# A helical minibinder against a RidA family protein

## The starting design

The starting design was a 68-residue minibinder that rested its third and fourth helices against a RidA family protein from *Ferroplasma acidiphilum*. Nothing was tested at the bench; all structures and effects on binding are computational predictions.

Target sequence: MIKMHKSIVVEGLGRGGPYAHAVIAGETVYISGQTGQNENNQKDFKAQFRASMEKIEKIAESAGKSTKDIVKIGVYISDKSYFKEMNEVFGEYFKDSPPARTTLVSGFVADGILVEIDAVLH

Starting binder sequence: QRLEELLADPAARRLLRAAVKGRELTPEQRALRARLIEEDPNLFGAAYREMRRRVAASGDDDDDEDDQ

Computed backbone of the complex, before any changes:
Amino acid sequence: MIKMHKSIVVEGLGRGGPYAHAVIAGETVYISGQTGQNENNQKDFKAQFRASMEKIEKIAESAGKSTKDIVKIGVYISDKSYFKEMNEVFGEYFKDSPPARTTLVSGFVADGILVEIDAVLH
Amino acid sequence: QRLEELLADPAARRLLRAAVKGRELTPEQRALRARLIEEDPNLFGAAYREMRRRVAASGDDDDDEDDQ
């Protein structure tokens, strides 16, 4: 029996390197970190958060899942001053059965990133 | 074109409509989904999004898939 992992690269979504947007391993889907900054939301934390989540949803759909299937989510923010704002917009997505979460303040590999989000779905 | 061919297939349409509406999939539908994703996850994702668009645009909540 060959153990199969399925790498997904979603057409139309960018990548910063040689990795998949997601990997399906059995019933579990691992989604790579997604950033949402663009020319219209450079200083808008909630807009970047929502754009990241839109990318995650699109990737999840290609794997037969949705953001409601998220069991673990990483939320990495550029500065601790965004923590309250992050919790506000996070709560819009995860009301009844919130996923496990890690939140960290970190630098990013490109300018203008206020938030990056990764996820594990099951 | 491949998208339209997939959405014209009755079994795929029923699967995608059920998935978009949040319905429990049958074992046969889950197997079909797994096969479609294995073959072309981008096509599957595009088809899902198109079905979601059609369901939203029609306001259609019934089970009117293909004539039976």
């Amino acid at each position: 029996m060959i153990k199969m992992h399925k790498s997904i690269v979603v057409e139309g979504l960018g990548r910063g390197g040689p990795y998949a947007h997601a990997v399906i391993a059995g019933e579990t889907v691992y989604i790579s970190g997604q950033t949402g900054q663009n020319e219209n939301n450079q200083k808008d934390f909630k807009a970047q958060f929502r754009a990241s989540m839109e990318k995650i949803e699109k990737i999840a759909e290609s794997a037969g899942k949705s953001t409601k299937d998220i069991v673990k989510i990483g939320v990495y923010i550029s500065d601790k001053s965004y923590f309250k704002e992050m919790n506000e917009v996070f709560g819009e997505y995860f009301k009844d059965s919130p996923p496990a979460r890690t939140t960290l303040v970190s630098g990013f590999v490109a300018d203008g990133i206020l938030v990056e989000i990764d996820a594990v779905l099951h | 074109q491949r998208l339209e061919e997939l959405l014209a297939d009755p079994a795929a349409r029923r699967l995608l409509r059920a998935a978009v509406k949040g319905r429990e999939l049958t074992p046969e539908q889950r197997a079909l989904r797994a096969r479609l994703i294995e073959e072309d996850p981008n096509l599957f994702g595009a088809a899902y999004r198109e079905m979601r668009r059609r369901v939203a645009a029609s306001g259609d909540d019934d089970d009117d898939e293909d004539d039976q």

The site joined two parts of the target: a strand and loop running from K6 to E11, and a helix carrying K58, E61, S62 and A63, which ended in a loop at G64. From binder helix 3, R33 hydrogen-bonded to the backbone of target G64, I37 lay against A63, and the main chain of E38 formed a hydrogen bond with K6.

On binder helix 4, P41 spanned both parts of the site, touching target K6, I8 and S62. Its neighbour N42 hydrogen-bonded to the backbone of target V9 and E11 and rested against V10 and E11. Further along, binder Y48, R49 and R52 gathered around target E61, the tyrosine by packing and the arginines through salt bridges. R49 also leaned on target K58 and hydrogen-bonded to its backbone.

Each trial was compared with the baseline, the best design up to that point, and all mutations were in the binder.

## Trial 1: N42S + R52Y

N42S + R52Y was predicted to weaken binding greatly, and the starting design remained the baseline. The variant could not be placed reliably on the target. Serine may have been too short to reach the backbone of target V9 and E11, and tyrosine lacked the charge for a salt bridge with E61. Either change could have been responsible.

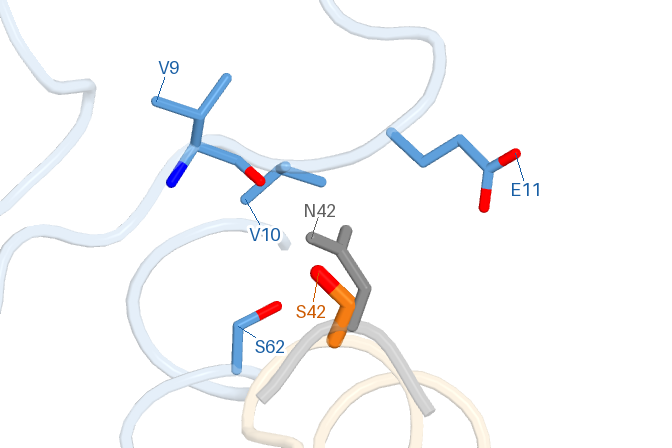
N42S near target V9, V10, E11 and S62, with the old side chain in gray, the new one in orange and target residues in blue. Each close-up shows one of several predicted models, with close polar atoms joined by dashes; a bond that most other predictions lack is treated as absent in the text.

## Trial 2: P41A + G45A

P41A + G45A was predicted to be strongly deleterious and was discarded. No dependable binding mode emerged. Alanine removed the proline ring that had fitted against target K6, I8 and S62, while adding a methyl group where binder G45 had only grazed E61 and S62. Lost packing and new crowding were both plausible causes.

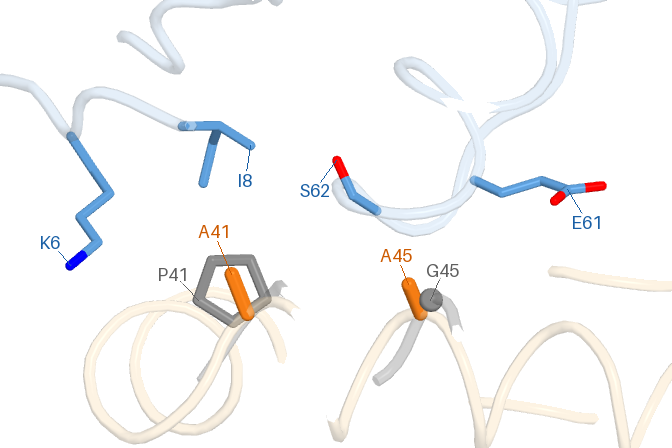
P41A + G45A beside target K6, I8, E61 and S62.

## Trial 3: G45L

G45L was expected to reduce affinity sharply and was not kept. Glycine had made only glancing contact with target E61 and S62, yet with leucine the complex became poorly defined. A residue with little contact need not mark spare room: the absence of a side chain probably let the binder and target helices approach closely.

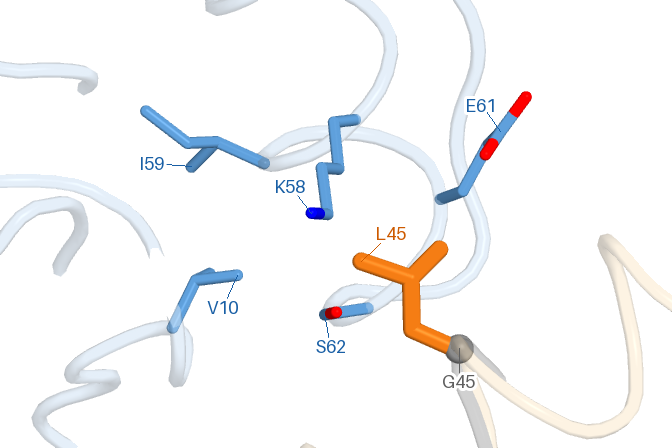
G45L, superimposed on the baseline pose, near target V10, K58, E61 and S62.

## Trial 4: F44N

F44N was predicted to weaken binding severely and was rejected. Binder F44 had merely brushed target E61, S62 and G64, so its direct contacts did little to explain why the variant had no reliable placement. Asparagine is polar and a poor helix former, and may have unsettled the binder's own structure.

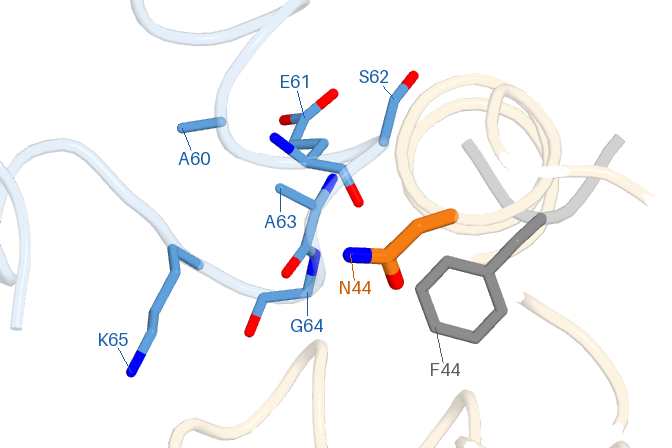
F44N, laid over the baseline pose, beside target A60 through K65.

## Trial 5: E38I + R49Q

A large reduction in affinity was expected for E38I + R49Q, which was set aside. Its position on the target was uncertain. Glutamine gave up the salt bridge to target E61, and isoleucine removed a negative charge near K6. Because binder E38 had bonded to K6 through its main chain, the role of its side chain was unclear.

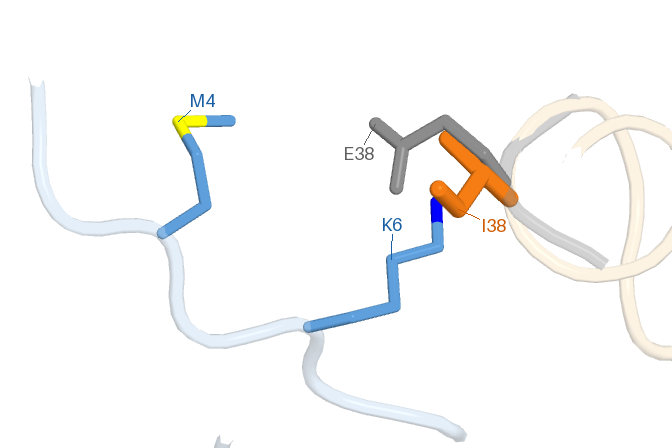
E38I, superimposed on the baseline pose, near target M4 and K6.

## Trial 6: R49L + R52V

R49L + R52V was predicted to be highly deleterious, leaving the baseline unchanged. The arginines that had paired with target E61 both became hydrocarbon side chains, and no convincing complex resulted. Covering a carboxylate without offering it a polar partner is costly, which may account for the outcome.

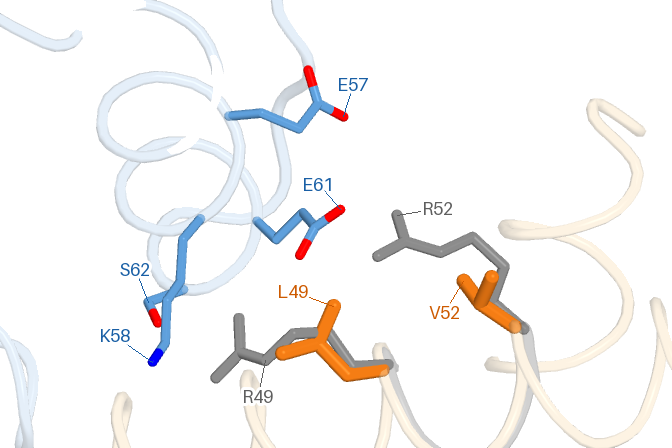
R49L + R52V, overlaid on the baseline pose, with target E57, K58, E61 and S62.

## Trial 7: N42I + R49E

Binding was predicted to be much weaker with N42I + R49E, and the pair was dropped. The variant had no well-defined orientation. Isoleucine could not reproduce asparagine's side-chain hydrogen bonding at target V9 and E11, and glutamate would have faced the like charge of E61. The trial did not separate these liabilities.

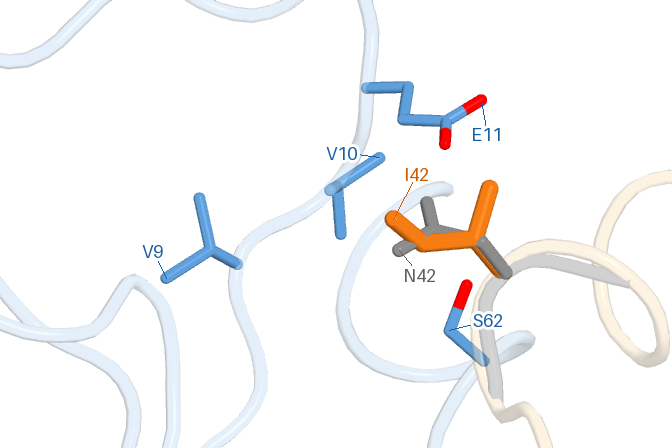
N42I, laid over the baseline pose, near target V9, V10, E11 and S62.

## Trial 8: G45T + R52Q

G45T + R52Q was expected to reduce affinity greatly and was not carried forward. With no trustworthy complex to inspect, the cause could only be inferred. Branched threonine may have crowded target E61 and S62, while neutral glutamine could not sustain the salt bridge from binder position 52 to E61.

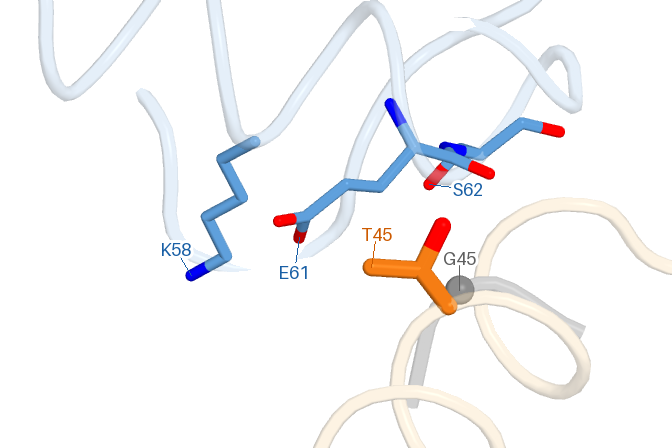
G45T, superimposed on the baseline pose, beside target K58, E61 and S62.

## Trial 9: R49E

On its own, R49E was predicted to be strongly deleterious and was rejected. Arginine had lain along target K58 and paired with E61; the glutamate variant found no reliable binding mode. Repulsion from E61 was the likely reason, and the charge reversal could therefore have sufficed in trial 7.

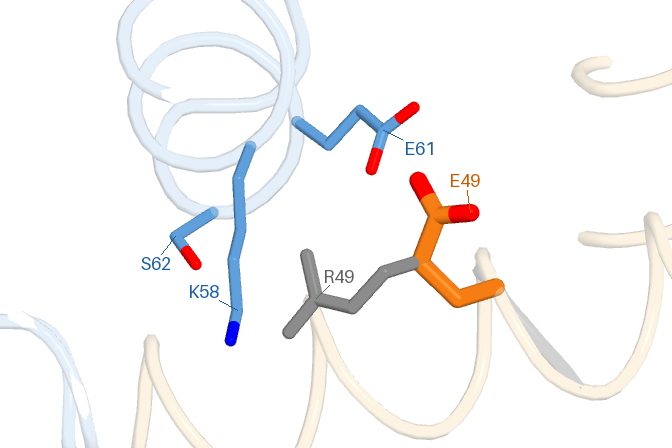
R49E, overlaid on the baseline pose, with target K58, E61 and S62.

## Trial 10: N42R

N42R was predicted to weaken binding substantially, so asparagine stayed. The variant's placement was uncertain. Although arginine is a good hydrogen-bond donor, it was probably too long for the spot where the compact amide had met the backbone of target V9 and E11. Main-chain partners have little freedom to adjust to a different reach.

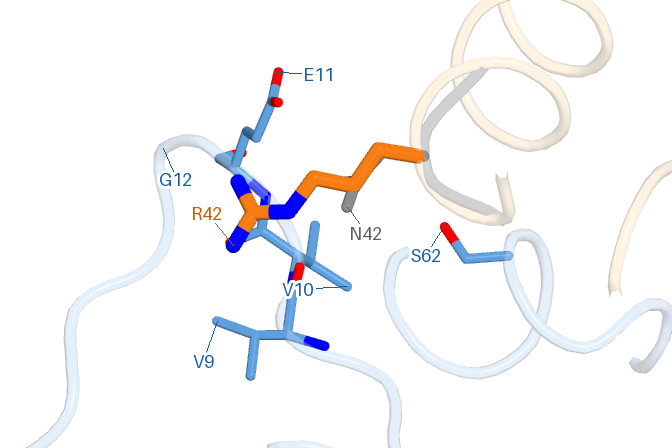
N42R, laid over the baseline pose, near target V9 through G12 and S62.

## Trial 11: G45A

G45A alone was expected to reduce affinity sharply and was discarded. A single methyl group opposite target E61 and S62 was enough to leave the complex ill defined. Since alanine ordinarily stabilizes a helix relative to glycine, the result pointed to a lack of space. This mutation could also have accounted for trial 2.

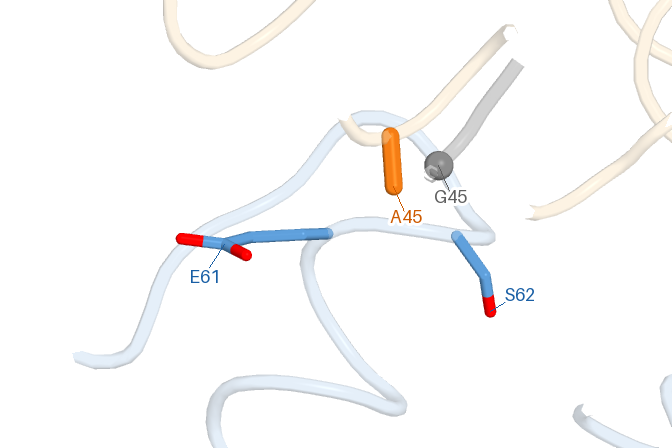
G45A beside target E61 and S62.

## Trial 12: R33F + P41V

R33F + P41V was predicted to be severely deleterious and was not retained. No dependable arrangement on the target was found. Phenylalanine could not donate arginine's hydrogen bond to the backbone of target G64, and valine may have fitted less well than proline among K6, I8 and S62. Their separate effects remained unknown.

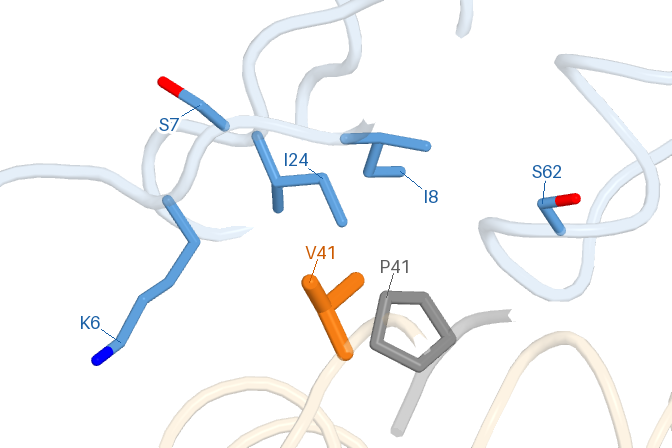
P41V among target K6, S7, I8, I24 and S62.

## Trial 13: F44S + Y48H

F44S + Y48H was predicted to weaken binding, though less drastically than the preceding mutations, and the baseline stood. The binding mode was again uncertain. Both aromatic residues became smaller and more polar, which may have removed useful nonpolar surface near target E61 and G64 or loosened the binder's own packing.

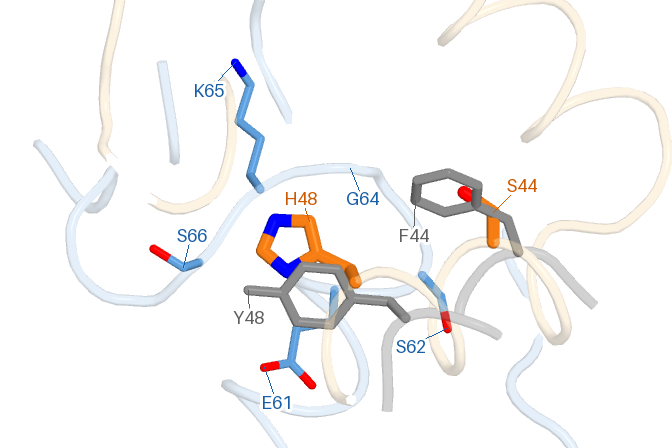
F44S + Y48H near target E61, S62, G64 and K65.

## Trial 14: I37V

I37V was predicted to be beneficial, and the variant became the baseline. Valine kept the contact with target A63 despite being a carbon shorter, and binder R33 gained packing against G64. The smaller side chain may have allowed helix 3 to settle more snugly against the end of the target helix.

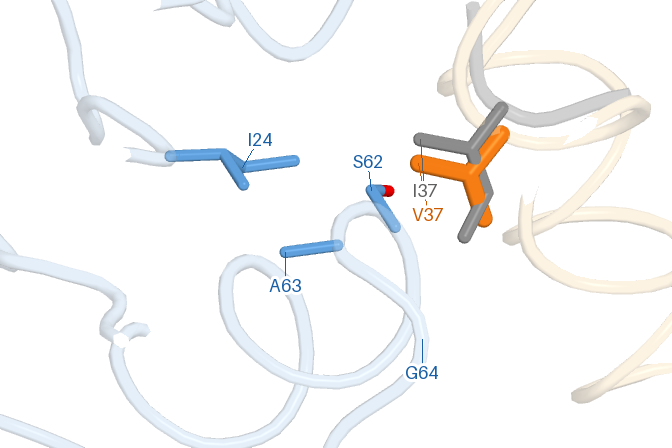
I37V beside target I24, S62, A63 and G64.

## Trial 15: F44L + Y48M

Added to I37V, F44L + Y48M was expected to enhance affinity, and both mutations were carried forward. Leucine packed against target G64, which phenylalanine had only skimmed. Methionine preserved tyrosine's contact with target E61 and extended it to G64 and K65. These aliphatic side chains probably followed the contour of the helix end better than rigid rings, although neither could be credited alone.

Elsewhere, binder R33 came to rest against target K65, bringing like charges close together. The main-chain hydrogen bond from binder E38 to target K6 disappeared, as did the packing of binder R49 against K58.

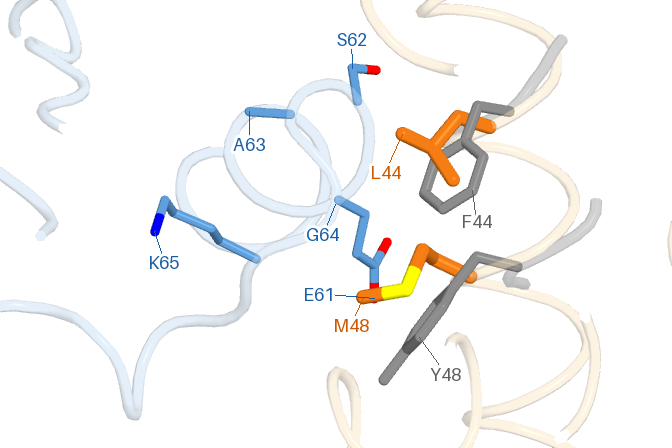
F44L + Y48M with target E61 through K65.

## Trial 16: R2T + R52K

R2T + R52K was predicted to strengthen binding and joined the baseline. Binder R52 had touched target E57 but formed a salt bridge only with E61, whereas lysine paired with both. These glutamates lay one helical turn apart, well placed to share a positive charge. Binder position 2, in a loop, made no lasting target contact before or after. The contacts thus suggested R52K as the cause, though it was not tested alone.

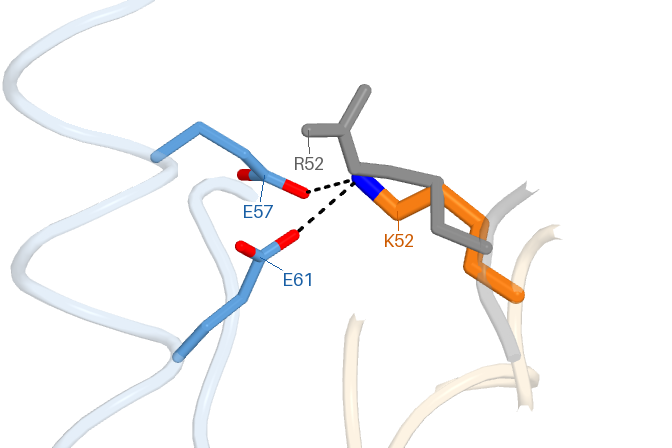
R52K with target E57 and E61.

## Trial 17: L44M + R49Q

L44M + R49Q was predicted to be neutral and was not adopted. Methionine retained leucine's contact with target G64 and exchanged A63 for S62. In this baseline, binder R49 lay against both K58 and E61 and formed a salt bridge with the latter; glutamine scarcely reached either. Meanwhile, binder E38 gained a salt bridge with target K6, and V37 lost a contact with target I24.

The gains may have offset the losses. At least in this setting, a positive charge at position 49 appeared dispensable.

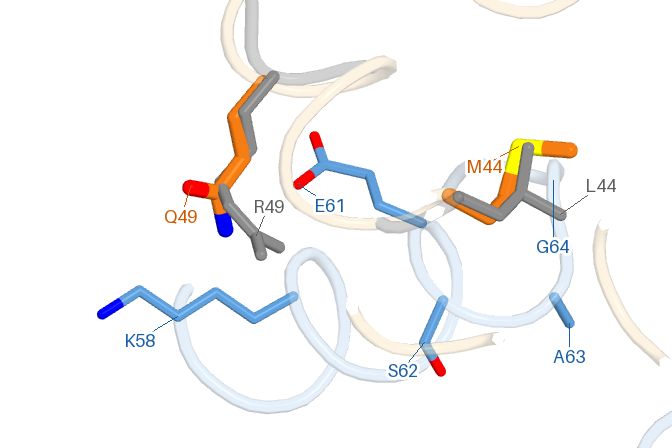
L44M + R49Q near target K58 and E61 through G64.

## Trial 18: E38R + P41K

E38R + P41K was expected to reduce affinity greatly and was rejected. The variant could not be positioned with confidence. Both mutations introduced positive charge near target K6, and lysine replaced a compact ring that had nestled against K6, I8 and S62. Repulsion, crowding or both may have disrupted the site.

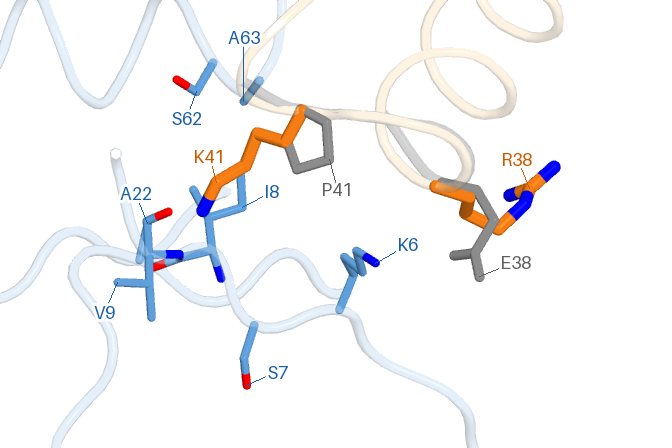
E38R + P41K, superimposed on the baseline pose, near target K6, I8, S62 and A63.

## Trial 19: V20Y

V20Y was predicted to leave affinity essentially unchanged, and valine was kept. On binder helix 2, V20 had hydrogen-bonded through its main chain to target K68. Tyrosine made only marginal contact with S66 and K68, and binder V37 lost its packing against target I24. These contacts apparently contributed little.

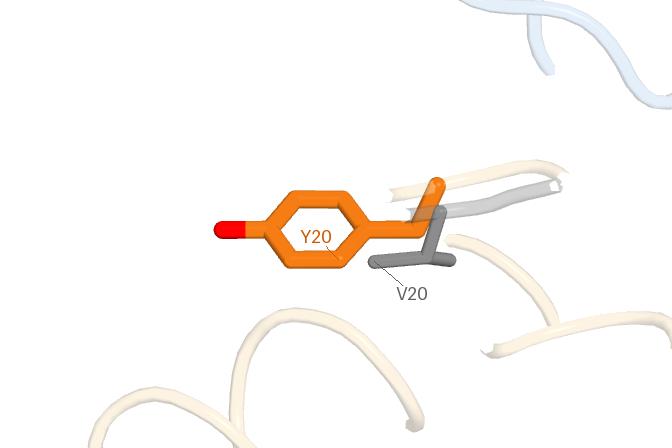
V20Y, with no target residue near enough to be shown.

## The final design

The best design was the baseline established in trial 16, carrying R2T + I37V + F44L + Y48M + R52K. It was predicted to bind far better than the starting design, and its interface was modelled with confidence.

Final binder sequence: QTLEELLADPAARRLLRAAVKGRELTPEQRALRARLVEEDPNLLGAAMREMKRRVAASGDDDDDEDDQ

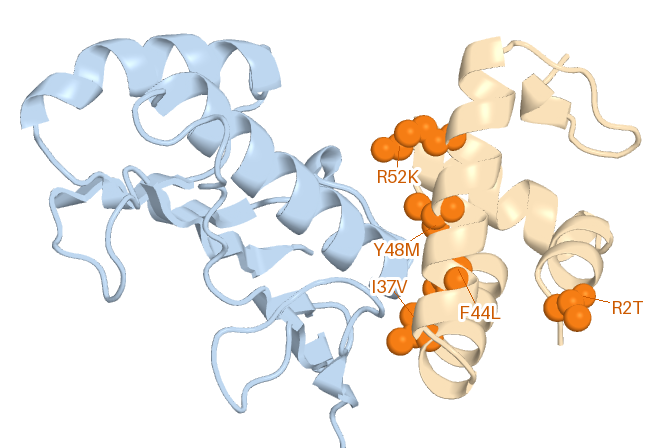
The final complex, with the target in pale blue, the binder in pale orange and the mutated side chains as orange spheres.

## What the target wants from a binder

At the centre of the interface, the predictions favored the original close fit: binder P41 against target K6, I8 and S62, the short amide of N42 at the backbone of V9 and E11, and glycine at position 45 opposite the target helix. Single mutations supported N42 and G45, whereas P41 was only changed alongside other residues.

Around the end of the target helix, they favored moderately sized nonpolar side chains: binder V37 against target I24 and A63, L44 against A63 and G64, and M48 across E61, G64 and K65. Binder R33 bordered this patch, hydrogen-bonding to G64 and forming a salt bridge with target E27.

Facing target E57 and E61, they favored positive charge, with binder K52 reaching both and R49 supporting E61. Glutamine at position 49 was tolerated in the improved design together with L44M.

The predictions argued against any added bulk at binder position 45, a long replacement for N42, a small polar residue at 44 and an acid at 49. On the evidence of paired mutations, they also disfavored making both 49 and 52 hydrophobic and placing positive charges beside target K6.